The target is the phosphohistidine phosphatase SixA from Desulfarculaceae: MEIYLMQHGPNLPPEQDPQEGLSPEGEVVVSRTAVALARLALHPGLMISSPKARARQSADIVSRALNYDPTQILVSDQVKAMTEPGDTLQFLAAQQEQAPLLVVGHLPNLAKVTAGLLSAAGQAQVDFQRGGVCALQVEDLPRGKGKLLWYLPPAVTALMAN

Our starting design is an 89-residue minibinder: SRLERFEATAYKILEIFAENGVKITRIDARIEDDPDDPDGLLRVEDYYLVAPDGNTYFAQLVVNPRRGFGELTLRDADGNLLLKAVADN

Predicted starting complex, target first:
Amino acid sequence: MEIYLMQHGPNLPPEQDPQEGLSPEGEVVVSRTAVALARLALHPGLMISSPKARARQSADIVSRALNYDPTQILVSDQVKAMTEPGDTLQFLAAQQEQAPLLVVGHLPNLAKVTAGLLSAAGQAQVDFQRGGVCALQVEDLPRGKGKLLWYLPPAVTALMAN
Amino acid sequence: SRLERFEATAYKILEIFAENGVKITRIDARIEDDPDDPDGLLRVEDYYLVAPDGNTYFAQLVVNPRRGFGELTLRDADGNLLLKAVADN
Repeated sequence: MEIYLMQHGPNLPPEQDPQEGLSPEGEVVVSRTAVALARLALHPGLMISSPKARARQSADIVSRALNYDPTQILVSDQVKAMTEPGDTLQFLAAQQEQAPLLVVGHLPNLAKVTAGLLSAAGQAQVDFQRGGVCALQVEDLPRGKGKLLWYLPPAVTALMAN
Repeated sequence: SRLERFEATAYKILEIFAENGVKITRIDARIEDDPDDPDGLLRVEDYYLVAPDGNTYFAQLVVNPRRGFGELTLRDADGNLLLKAVADN
């Protein structure tokens, strides 16, 4: 099965927005990522977002580019920044019938989930950037038998969506 | 196969770059020995790229069909790795 892991876009500091929603620059970054994913013909069976404004807003932008109904985005605490990665993996395993999965979440959780999935294969870590997307091929959730397909940071999605 | 899907994705990324105005100014192709497969060979394709803003990039596609290996990398003019896509086994 395929899993796509996205870090939310750049957000406003709490002094400017108590909800820490996407910044104007963050909306541009996420829009470029969304266009890049659409041009790659990603077709998620399920989109999942953390309840944080920056994650929900990022997922909403991506959903529109992919022609995915934003009302069907599954909002879950299990993909929040400080969620234990094992809990996230169990949650994703429960959703695997709806793969491909596209998750919009946070560091450090995404980095730890990705490392846990890739560690059995001895593969490199993914250095997530806000608005970047990692694609994994996973044979057996929640086990760490994943393989990296690709990682598209914002610098690359800017070349794909200018 | 996994390698076939990887190659389709790698060429699609390069195609999207071209559709977005990134020019391929040179392509070099060669065969190299594979240090991880003594009976196999690497097909290596080097892509020299210029974006619309004049920034240059270097993409490399490496494939060994015998072990199902593929790798696409993109580097900027300073040699920083920007993208990695992989198939192995």

The site on the target has two neighboring parts. One is a mostly hydrophobic helical patch, formed by R39, L40, V156, L159 and M160. The other is a strand running from K147 to L152.

The binder lays its first helix across the patch, with I16, F17 and N20 making contact, and its Y57 reaches target L159. Its fifth strand runs beside the target's strand, where binder K84 and V86 form backbone hydrogen bonds with Y151 and L149. Around the edges, binder R5, E19 and D88 make salt bridges.

Every structure and every change in binding we discuss comes from a model's prediction of the interface, and none has been measured. We compare each mutant with the reference, meaning the best design so far.

## E19Q

We begin in the binder's first helix with E19Q, and the predicted effect is neutral. E19 forms a salt bridge with target R39. Glutamine keeps roughly the same shape without the charge, and it finds no lasting partner on the target. The salt bridge appears dispensable, perhaps because water competes well for charges at an interface's edge. We keep the starting design.

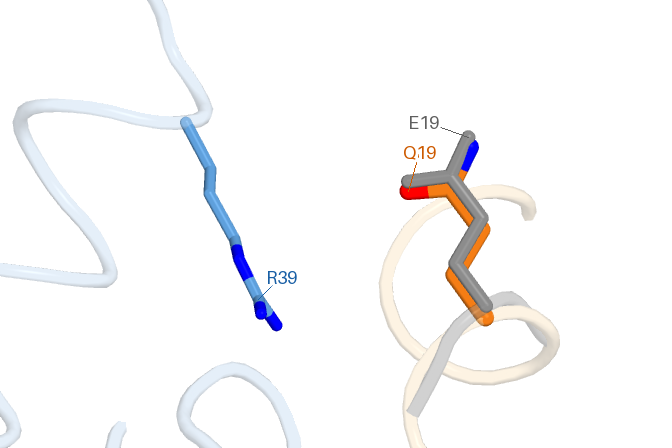
E19Q beside target R39, with the old side chain in gray, the new one in orange and target residues in blue. Dashes in these pictures mark polar contacts in a single prediction; the discussion ignores those that don't recur across predictions.

## N89Q

At the binder's C-terminus, N89Q ranks level with the reference. Asparagine only grazes target K147, and the longer glutamine does the same. Elsewhere, binder N20 picks up a hydrogen bond to the backbone of target A158, with no evident benefit. The mutation is left behind.

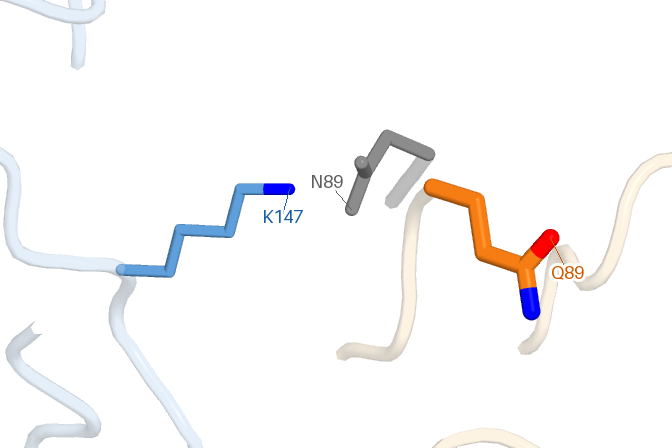
N89Q shown with target K147.

## L74W

Next comes L74W, in the binder's fourth strand, and it brings a large predicted loss. The leucine makes only light contact with target V156 and L159. With tryptophan, the model cannot place the binder reliably, so we have no new contacts to read. A plausible inference is that the bulky ring does not fit, and disturbs either the binder's own packing or its approach to the patch. We keep L74.

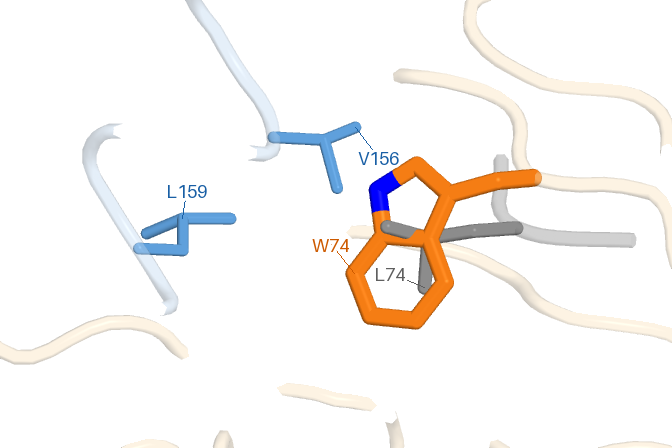
L74W with target V156 and L159.

## I16F, E19D and A85Q

This mutant combines I16F and E19D in the first helix with A85Q in the fifth strand, and it ranks far lower. In the reference, I16 nestles against target R39, L40 and M160, E19 pairs with R39, and A85 rests against W150. The mutant has no trustworthy bound arrangement.

Phenylalanine could crowd the patch, aspartate shortens the acid's reach, and glutamine puts a longer, polar group beside an aromatic ring. We cannot separate these possibilities, and none of the mutations is kept.

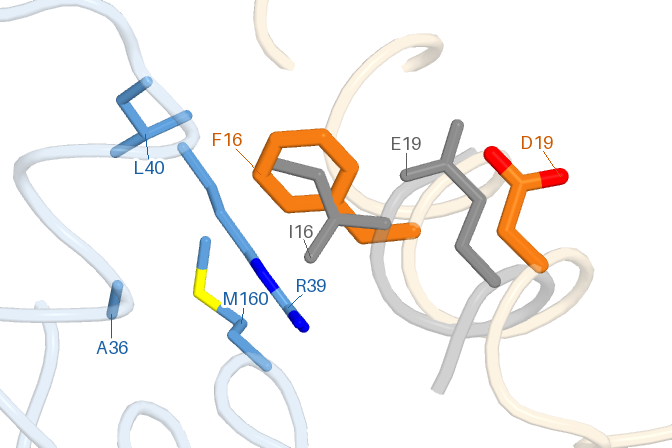
I16F and E19D near target A36, R39, L40 and M160.

## D88H

With D88H, at the end of the fifth strand, we see neither a predicted gain nor a loss. D88 engages target K147 through a salt bridge and a backbone hydrogen bond. Histidine gives up those interactions and simply leans against the lysine. Either this packing compensates, or the polar contacts contribute little. The reference stays as it is.

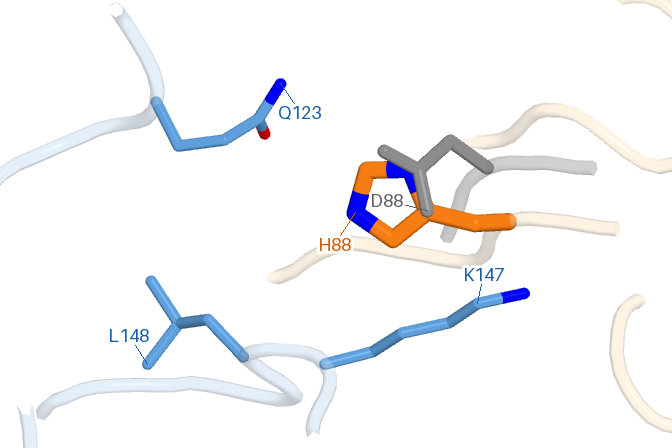
D88H with target Q123, K147 and L148.

## I27T

Now take I27T, in the binder's first strand, where the predicted effect is positive. Neither isoleucine nor threonine makes a persistent contact with the target, so the contacts do not explain the gain. Threonine keeps the branched shape that suits a strand while being smaller and more polar, and it may act through the binder's own fold. This mutant becomes the reference, and we carry T27 forward.

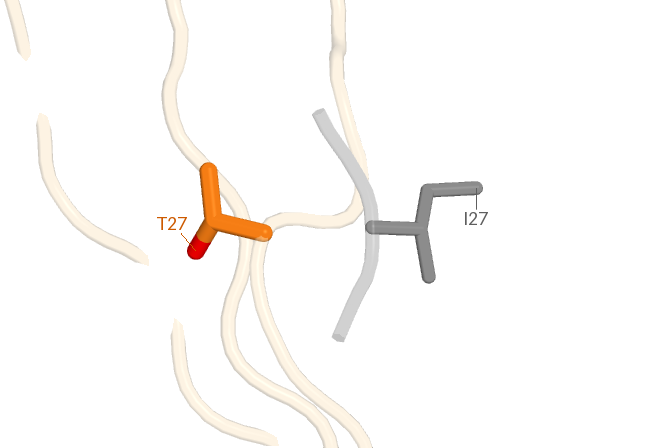
I27T, with no target residue near enough to be drawn.

## R2Q

Near the start of the first helix, R2Q leaves the ranking essentially unchanged. Binder R2 lies against target K147, which puts like charges close together. Glutamine removes that pairing and just brushes target Q137 and L149. We might expect relief from repulsion to help, but the repulsion may be weak, or offset by the arginine's packing. R2 remains.

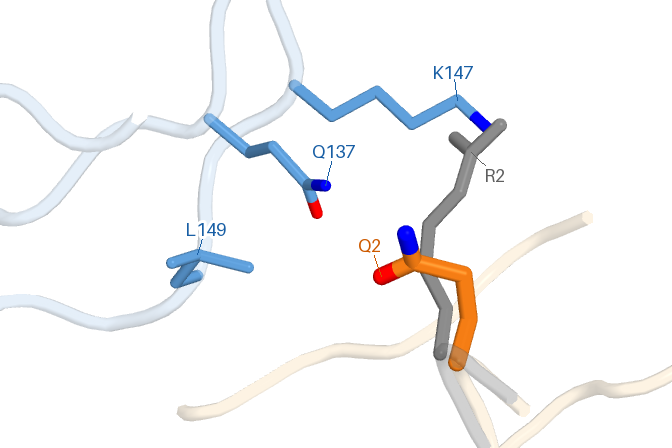
R2Q with target Q137, K147 and L149.

## I13A, N20Q and A51L

Here we make I13A and N20Q in the first helix, together with A51L in the second strand. The predicted effect is strongly negative, and the model settles on no dependable complex.

In the reference, N20 hydrogen bonds to target R39 and to the backbone of L159 and M160, while fitting against the stretch from L159 to N162. Binder I13 lightly touches target L40 and M160, and A51 lightly touches L159. A longer amide could miss N20's partners, but alanine at 13 could also leave a cavity, and leucine at 51 could crowd its neighbors. The blame cannot be assigned, and we discard the set.

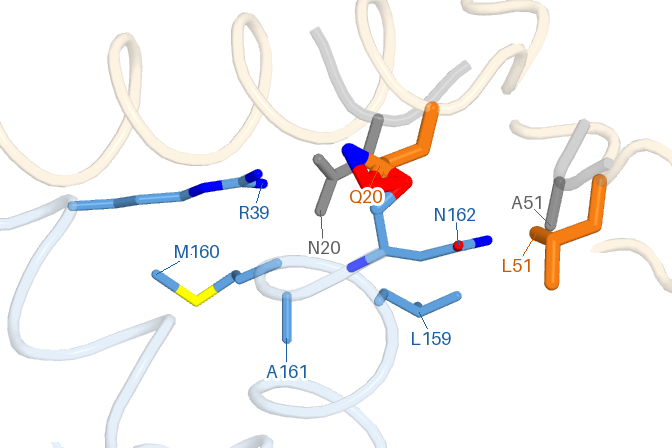
N20Q and A51L with target R39, L159, M160, A161 and N162.

## R2P

Back at binder position 2, R2P ranks about the same as the reference. The arginine's contact with target K147 disappears, and proline makes no steady contact in its place. Proline is often tolerated in the first turn of a helix, which may be why it costs nothing here. We do not adopt it.

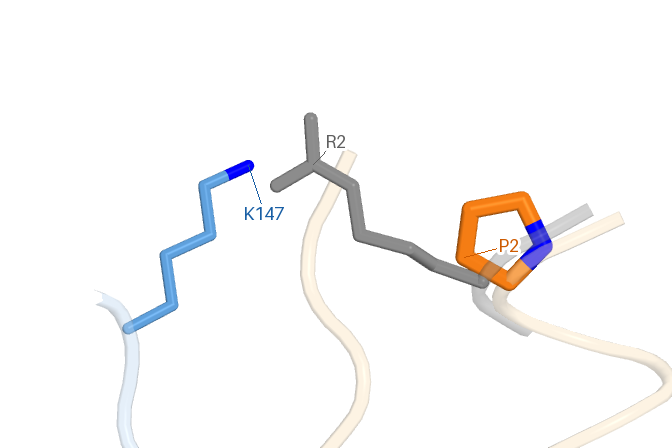
R2P beside target K147.

## L82M

For L82M, in the fifth strand, the predicted effect is negligible. Leucine only skims target P153 and V156, whereas the flexible methionine settles against A155 and V156. Binder N20 also gains a hydrogen bond to the backbone of target A158. Closer contact evidently need not raise the ranking, and we stay with leucine.

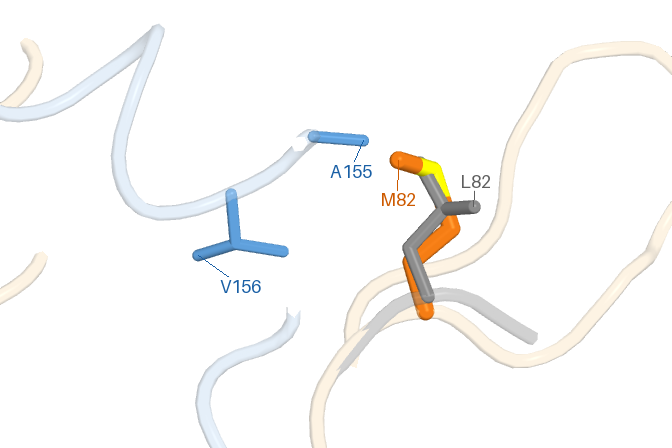
L82M with target A155 and V156.

## K12F, F17M and N89Q

Combining K12F and F17M in the first helix with the terminal N89Q gives a large predicted loss. K12 has only glancing contact with target R39 and L40, while F12 presses against L40. M17 keeps the phenylalanine's contacts with L159 and M160 but loses V156, and binder I13 moves into closer contact with M160. Q89 still just grazes K147.

These contacts offer no clear explanation. N89Q was neutral on its own earlier, which points toward the helix mutations without telling us which matters. The reference stands.

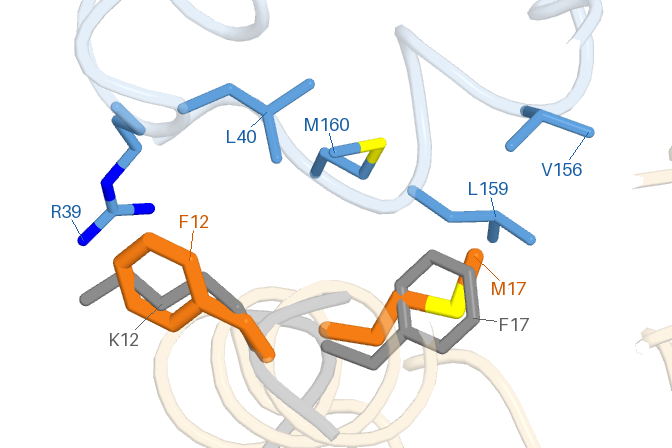
F17M and K12F with target R39, L40, V156, L159 and M160.

## R5H, I16L and A85I

The mutant carrying R5H and I16L in the first helix, plus A85I in the fifth strand, ranks well below the reference, a large drop. H5 trades the arginine's salt bridge with target E2 for a faint contact. L16 meets the same target residues as before, R39, L40 and M160, and I85 still lies against W150.

Binder N20 gains a hydrogen bond to the backbone of target A158, but binder K84 loses its backbone bond to Y151. Perhaps the larger side chain at 85 pushes the strands apart, though this mutant cannot isolate that effect. We keep none of these mutations.

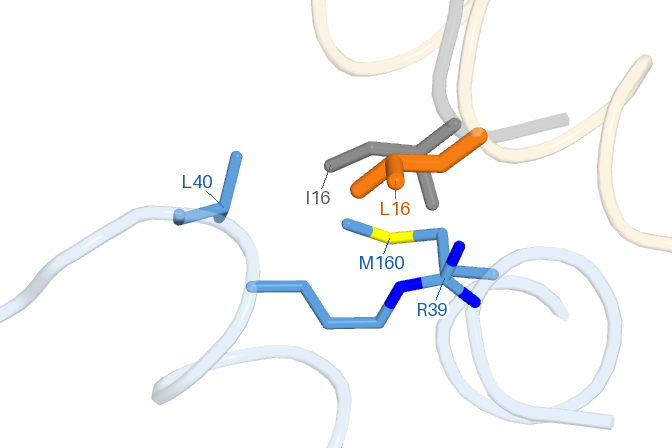
I16L with target R39, L40 and M160.

## R2Y

With R2Y in the first helix, the predicted effect is negative. Tyrosine gives up the arginine's contact with target K147 and lies against L149. Losing the arginine is unlikely to be the cause, since glutamine and proline are tolerated. The ring may instead intrude beside L149, whose backbone pairs with the binder's strand. Again we retain R2.

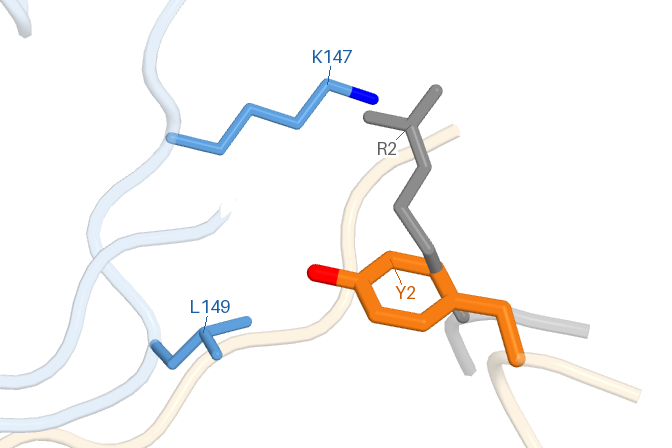
R2Y with target K147 and L149.

## N89R

At the C-terminus, N89R makes no appreciable difference to the ranking. Where asparagine has only a passing contact with target K147, R89 forms a hydrogen bond to it involving the backbone. A chain end is often mobile, so such a bond may be worth little. The reference is unchanged.

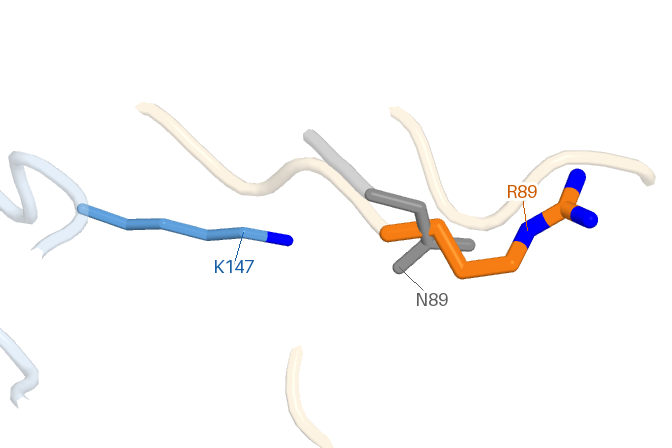
N89R beside target K147.

## F17M, I24V and V86I

Now we combine F17M in the first helix, I24V in the first strand and V86I in the fifth, and the result is a predicted gain. I86 preserves the backbone hydrogen bond to target L149 and adds side-chain contact with L148, plausibly through its extra carbon. Position 24 has no steady target contact before or after.

M17 again holds target L159 and M160 while releasing V156. Binder I13 now fits against M160 and V22 against L159, although N20 loses its packing with N162. The flexible methionine may let its neighbors close in, but F17M also appears in a much lower-ranked mutant, so the credit belongs to the combination. This mutant becomes the reference.

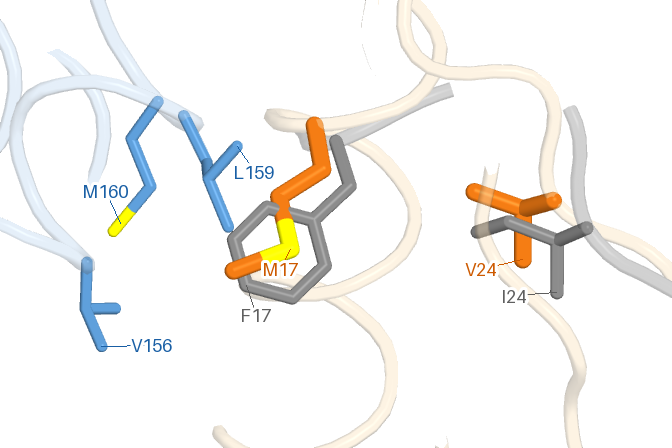
F17M and I24V with target V156, L159 and M160.

## The resulting design

The best design overall carries F17M, I24V, I27T and V86I. It ranks far higher than the start, and its interface is predicted with confidence.

Its sequence is: SRLERFEATAYKILEIMAENGVKVTRTDARIEDDPDDPDGLLRVEDYYLVAPDGNTYFAQLVVNPRRGFGELTLRDADGNLLLKAIADN

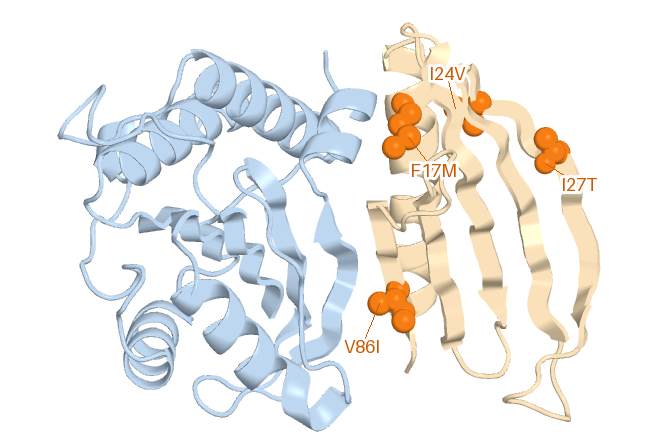
The whole final complex, with the target in pale blue, the binder in pale orange and the side chains that differ from the start as orange spheres.

So what does this target want? The predictions favor hydrophobic side chains of moderate size over target L40, L159 and M160, supplied by binder I13, I16, M17 and V22, with Y57 alongside. Beside them, the short amide of binder N20 hydrogen bonds to target R39 and the backbone of L159 and N162.

They also favor intact strand pairing, from binder K84 and I86 to target Y151 and L149. Nonpolar side chains complete that seam: binder L83 against L152 and V156, the small A85 against W150, and I86 against L148. Away from the target, threonine is preferred to isoleucine at binder position 27.

The predictions give little reason to tune charges at binder positions 2, 19, 88 or 89. They argue against tryptophan at 74 and tyrosine at 2. They also suggest caution in replacing I13, I16, N20 or A85, although those positions change only in combinations, so their individual importance remains an inference.